# Editing a nanobody against a Deinococcus RidA protein

The target is a RidA family protein from Deinococcus, or possibly one domain of it. The binding site is mostly helical, spanning Ser29 to Arg44 and Glu68 to Leu79 once the chain below is numbered.Target sequence: MDKALSLQARTFRIGLDSEEAAAHAGLLSRQVYLVLGRLIAELRAQQCTLRDVHRLTFLVTDIGSMGEAYECLEQLNDLNDPPAGSAVVVPALTHSGALVEVECVCSPEGTRTPAKAPQG

Starting nanobody, 120 residues: QVQLQESGGGLVQAGGSLRLSCAASGSISEIFDTGWYRQAPGKEREQVAGISSRGRTRYADSVKGRFTISRDNDTVYLQMNSLKPEDTAVYYCAAGLGLSRGSLSGVAYWGQGTQVTVSS

Folding the sequences together gives this model.
Amino acid sequence: MDKALSLQARTFRIGLDSEEAAAHAGLLSRQVYLVLGRLIAELRAQQCTLRDVHRLTFLVTDIGSMGEAYECLEQLNDLNDPPAGSAVVVPALTHSGALVEVECVCSPEGTRTPAKAPQG
Amino acid sequence: QVQLQESGGGLVQAGGSLRLSCAASGSISEIFDTGWYRQAPGKEREQVAGISSRGRTRYADSVKGRFTISRDNDTVYLQMNSLKPEDTAVYYCAAGLGLSRGSLSGVAYWGQGTQVTVSS
């Protein structure tokens, strides 16, 4: 990670709360929709857009859900200047019933075009 | 909670036109696709048309040249011209991912449906 980006970057994780995870258990596409909507809302609250995001990482609970995560990343690639993206399988997420969460790394000051790293 | 509400269905004679509308109670604009699907009695639900947030469209072969999907803010329309009795079905608005590429499994939310009946 670029040192300048590390000093300015914010990392946050978006997932459903416990009631939502229970209400949408087994409904992967519904959970993806809700988590992405919250990500966009959180970015707006920080006066950011997806262009300010350096990386999105989808965390899923089983290998069968990776296809949906990559479909989402493919859809994001249709944006101008899309974020870097990846997906990983994890043993468990925050709440019972949660199938997906997303971790976002963004910089409120700029685009994903990094400033030069500081020199010692 | 996202709610999708269809309107504009009804009875029409063959060769006629109808315009369906789908209003969303949540944001469906930035990275999500919308689509129109239909289901005739005893048949599987099928996609009629899909549109991406950037305006990319897809149509079923059976409706190409007759139907047009379009978007204006959070409202999605389906203009249906040259209607045929085989177009008779319940039409559903949908939101999700991959719908501009024909996905059914990527649907996160369905509307209640609106009946379209085309008489000969």

Numbering runs sequentially along each chain, not by an antibody scheme. All structures and binding effects here are computed, not measured. Each candidate is compared with the baseline, the best design so far.

## Alanine 108 to serine

What does a hydroxyl do at this CDR3 position?

Result: predicted affinity falls. Ala108 rests against target Tyr33 and hydrogen-bonds through its backbone to target Arg30. Serine yields no reliable pose, so the cause is uncertain.

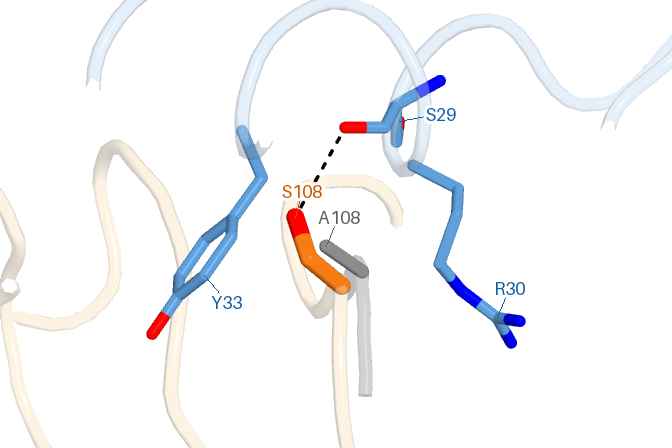
Alanine 108 to serine, with the old side chain gray, the new one orange, and target Ser29, Arg30 and Tyr33 blue. Here and below, any dashes link polar atoms that lie close in one sampled model; the description keeps to bonds found in a majority of the models.

## Leucine 97 to lysine

Can this CDR3 position take a charge?

Result: predicted affinity drops. Leu97 nestles among target Val32, Leu36, Cys72 and Gln75. Lysine cannot be placed with confidence, but burying a charge in this largely nonpolar patch is probably costly.

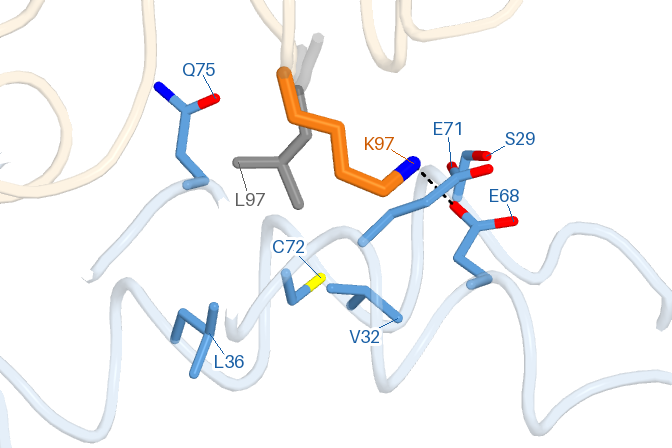
Leucine 97 to lysine, with target Val32, Leu36, Cys72 and Gln75.

## Alanine 95 to serine

How does serine fare at the start of CDR3?

Result: predicted affinity rises, and this becomes the baseline. Serine keeps alanine's contact with target Tyr33 and adds a hydrogen bond to it. That may outweigh binder Ile31 losing touch with target Leu79.

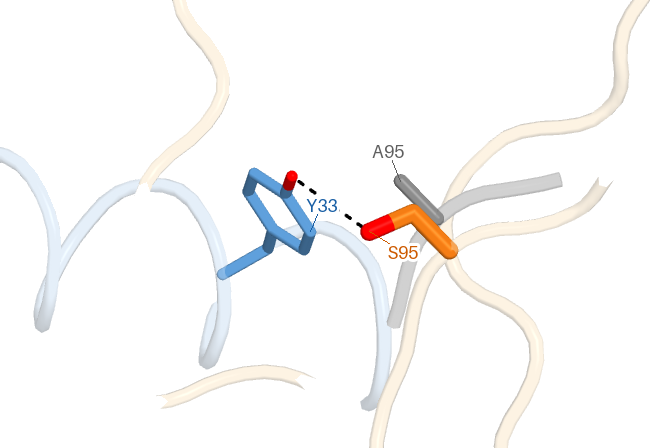
Alanine 95 to serine, with target Tyr33.

## Glycine 106 to serine

What follows from adding a side chain here in CDR3?

Result: predicted affinity holds level, so glycine stays. Gly106 only grazes target Ser29, while serine hydrogen-bonds to target Glu68. Such a bond may merely replace one with water.

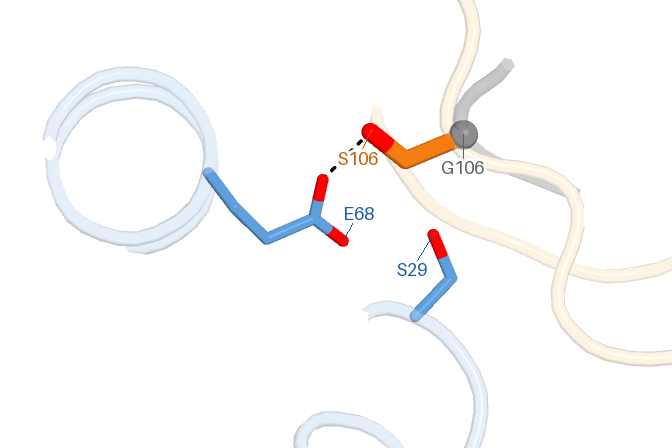
Glycine 106 to serine, with target Ser29 and Glu68.

## Arginine 101 to tyrosine

Can an aromatic ring replace this CDR3 charge?

Result: predicted affinity falls. Arg101 forms a salt bridge with target Glu71, which neutral tyrosine scarcely reaches. Losing the charge pair is the likely cost.

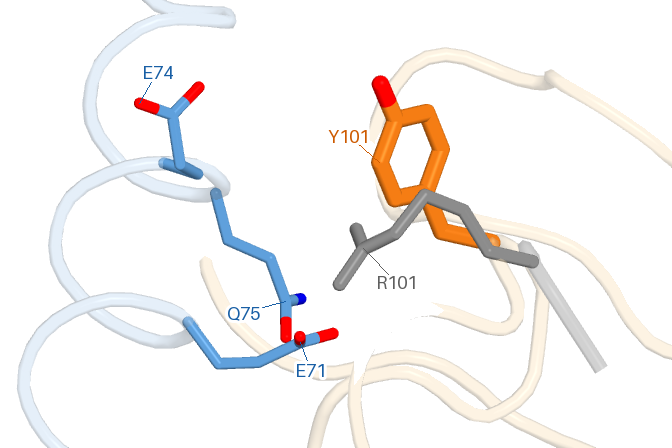
Arginine 101 to tyrosine, with target Glu71, Glu74 and Gln75.

## Glutamate 30 to leucine

What happens when this CDR1 acid turns nonpolar?

Result: there is little change in predicted affinity, and glutamate remains. Neither side chain touches the target consistently.

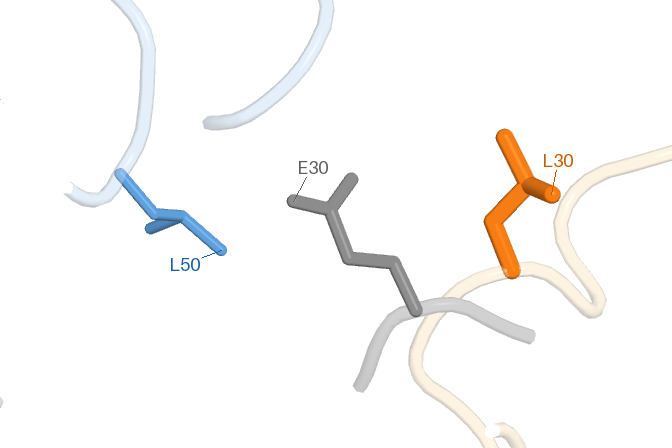
Glutamate 30 to leucine, with target Leu50.

## Serine 95 to phenylalanine

How does a bulky ring compare with serine?

Result: predicted affinity is about the same, so serine stays. Phenylalanine lies against target Tyr33 without the hydrogen bond, and binder Ile31 leaves target Ile40. Perhaps either a hydroxyl or a broad ring engages Tyr33 better than alanine does.

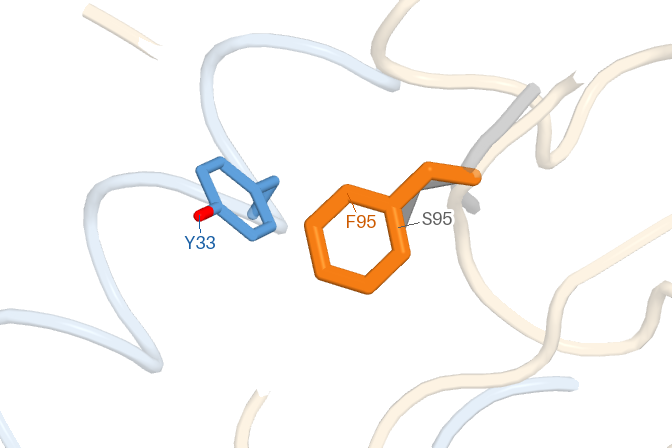
Serine 95 to phenylalanine, with target Tyr33.

## Arginine 54 to serine

What does shortening this CDR2 side chain do?

Result: predicted affinity barely moves, and arginine is retained. Arg54 touches target Asp78 and Leu79 and hydrogen-bonds to the Asp78 backbone. Serine loses Leu79 but still bonds to Asp78, while binder Ile28 meets target Tyr33, possibly evening the trade.

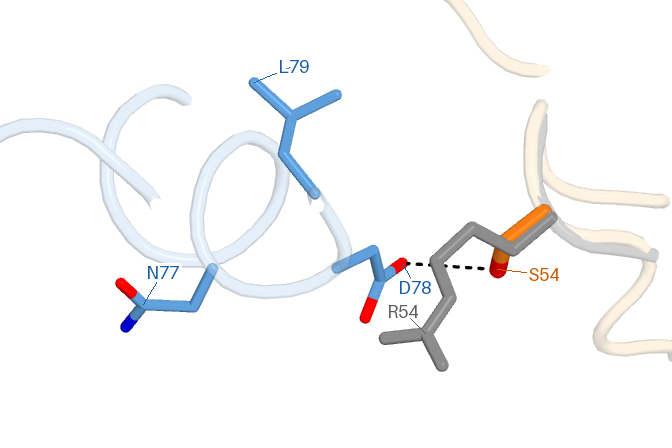
Arginine 54 to serine, with target Asp78 and Leu79.

## Arginine 54 to lysine and arginine 56 to histidine

What if both CDR2 arginines change together?

Result: predicted affinity stays level, as does the baseline. Lys54 touches target Asp78 but loses the hydrogen bond and the contact with target Leu79. His56 gives up the salt bridge to Asp78. These contacts apparently contribute little.

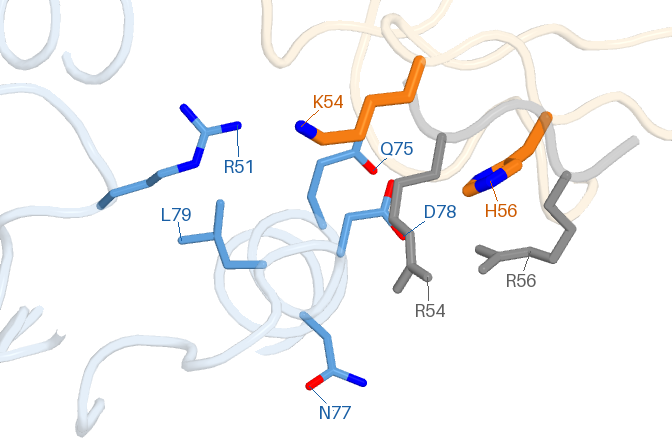
Arginine 54 to lysine and arginine 56 to histidine, with target Asp78 and Leu79.

## Leucine 97 to isoleucine

Does moving the side chain's branch matter?

Result: predicted affinity rises, and isoleucine is carried forward. In the baseline, Leu97 contacts target Cys72 and Gln75. Isoleucine also reaches target Leu36 and Glu71, and binder Arg101 gains a hydrogen bond to the Glu71 backbone. The new shape seems to fit more snugly.

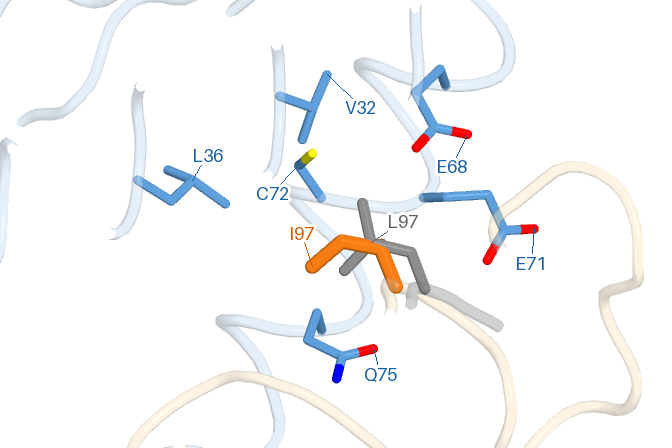
Leucine 97 to isoleucine, with target Leu36, Glu71, Cys72 and Gln75.

## Arginine 101 to histidine

How does histidine serve here?

Result: predicted affinity declines. Arg101 now pairs with target Glu71, lies along target Glu74, and hydrogen-bonds to the Glu71 backbone and target Gln75. Shorter and mostly neutral, histidine manages only a hydrogen bond to Glu71. Binder Ile97 also loses target Leu36.

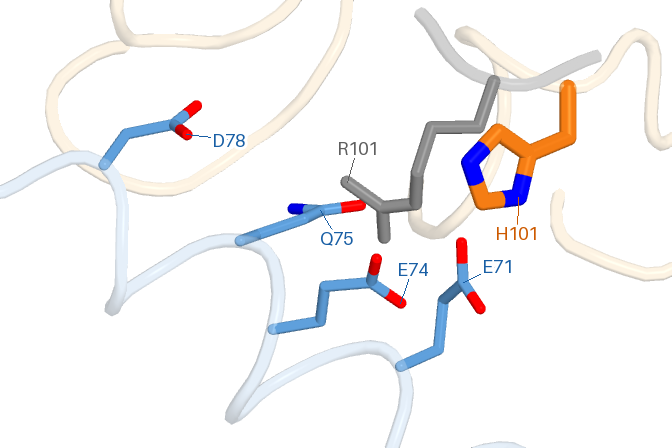
Arginine 101 to histidine, with target Glu71, Glu74 and Gln75.

## Arginine 101 to asparagine

What about a small amide?

Result: predicted affinity falls sharply. Asparagine holds none of arginine's contacts, probably lacking both reach and charge. Binder Ile28 meets target Tyr33 and binder Glu30 pairs with target Arg44, but these do not compensate.

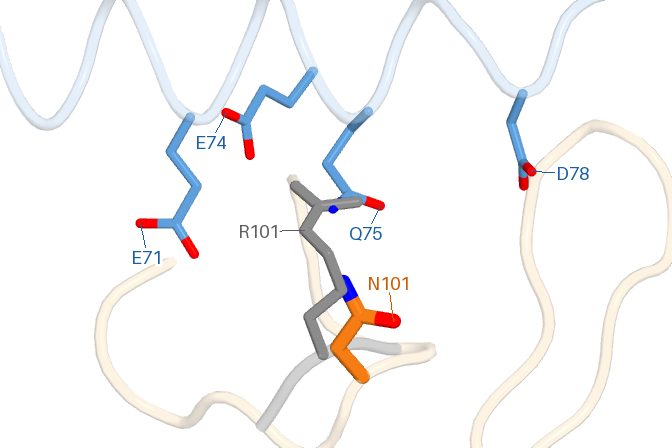
Arginine 101 to asparagine, with target Glu71, Glu74 and Gln75.

## Phenylalanine 32 to tryptophan

What does a larger ring do in CDR1?

Result: predicted affinity falls. Both rings sit against target Tyr33 and Leu36, so the contacts do not explain the loss.

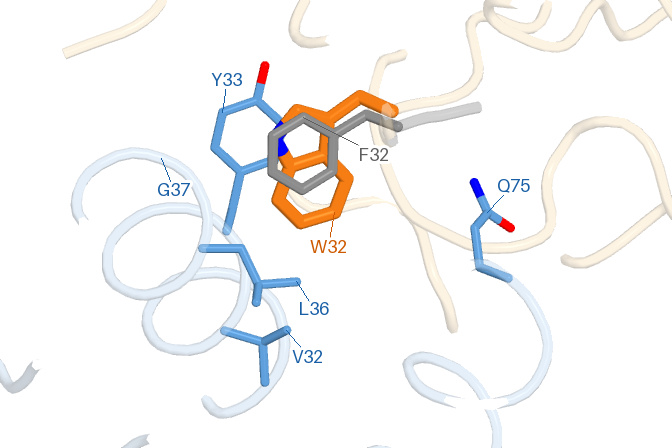
Phenylalanine 32 to tryptophan, with target Tyr33 and Leu36.

## Phenylalanine 32 to tyrosine and serine 105 to alanine

What if CDR1 gains a hydroxyl while CDR3 loses one?

Result: predicted affinity rises, and both edits join the baseline. Tyr32 gives up target Leu36 but stays against target Tyr33 and hydrogen-bonds to the backbone of target Tyr33 and Gly37. Ala105 loses serine's backbone bond to target Ser29, which binder Val107 takes over. Neither edit is tested alone, so neither can be credited.

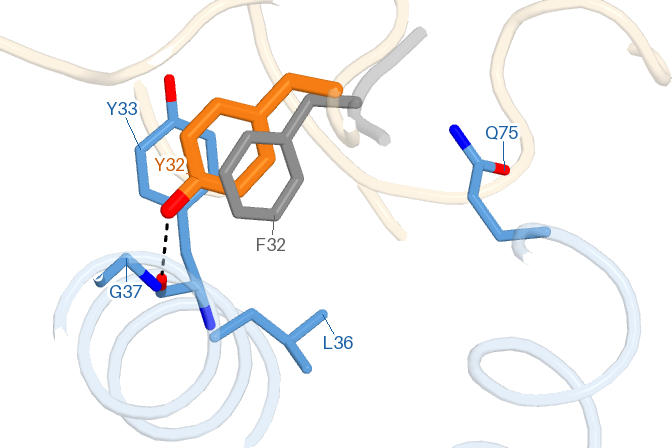
Phenylalanine 32 to tyrosine, with target Tyr33, Leu36 and Gly37.

## Leucine 104 to glycine

What does removing this CDR3 side chain do?

Result: predicted affinity climbs, giving a new baseline. Neither residue makes lasting target contact, but binder Ser103 gains a hydrogen bond to target Glu71 as binder Val107 releases target Ser29. Glycine's flexibility may let the loop settle differently.

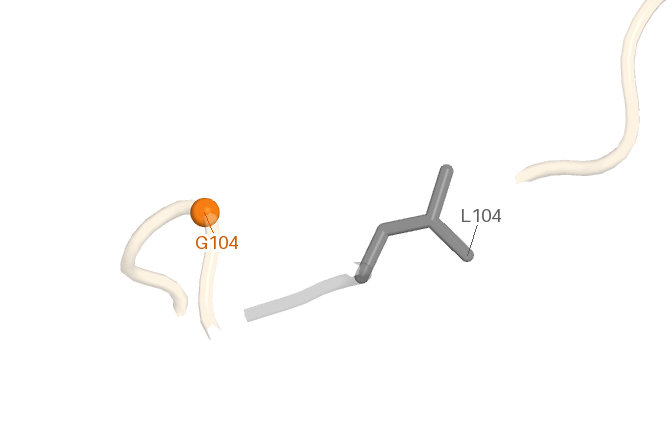
Leucine 104 to glycine, with the old binder laid onto the new pose.

## Arginine 101 to tyrosine, revisited

How does tyrosine fare in the altered loop?

Result: predicted affinity falls, so arginine stays. Arg101 now forms salt bridges with target Glu71 and Asp78, whereas tyrosine only rests against target Glu74. Binder Ser103 and Arg54 also lose hydrogen bonds, though binder Glu30 meets target Ile40. Charge again seems important.

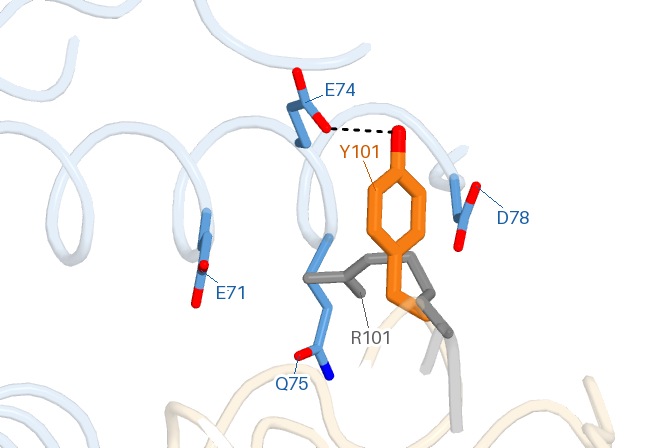
Arginine 101 to tyrosine, with target Glu71, Glu74, Gln75 and Asp78.

## The final design

The best design carries Tyr32, Ser95, Ile97, Gly104 and Ala105. Its predicted affinity is far above the starting nanobody's, and its interface is modelled with confidence.

Final sequence: QVQLQESGGGLVQAGGSLRLSCAASGSISEIYDTGWYRQAPGKEREQVAGISSRGRTRYADSVKGRFTISRDNDTVYLQMNSLKPEDTAVYYCASGIGLSRGSGAGVAYWGQGTQVTVSS

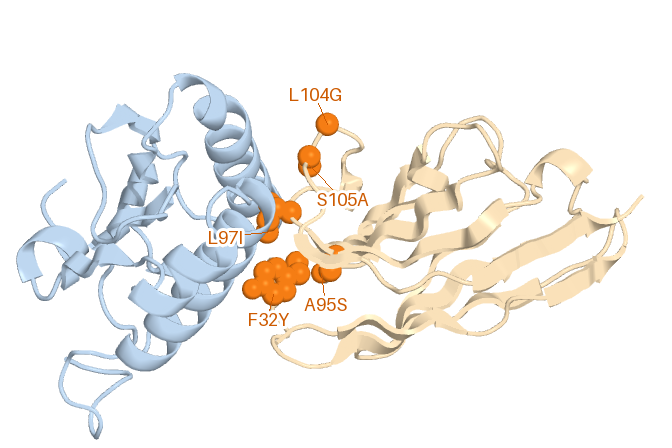
The final complex, target pale blue and binder pale orange, with changed side chains as orange spheres.

## What this target wants

The predictions favor arginine at binder position 101, long and positive enough to span target Glu71, Gln75 and Asp78. They favor nonpolar residues against target Leu36 and its neighbors, as binder Ile97 and Ile31 provide.

Target Tyr33 is surrounded by binder Val2, Tyr32, Ser95, Ala108 and Tyr109. Serine or phenylalanine suits position 95, and tyrosine at 32 is favored together with alanine at 105. Glycine at 104 appears to help indirectly, while positions 30, 54, 56 and 106 tolerate the edits tried.

The predictions argue against neutral replacements for binder Arg101, lysine at 97, tryptophan at 32 and serine at 108.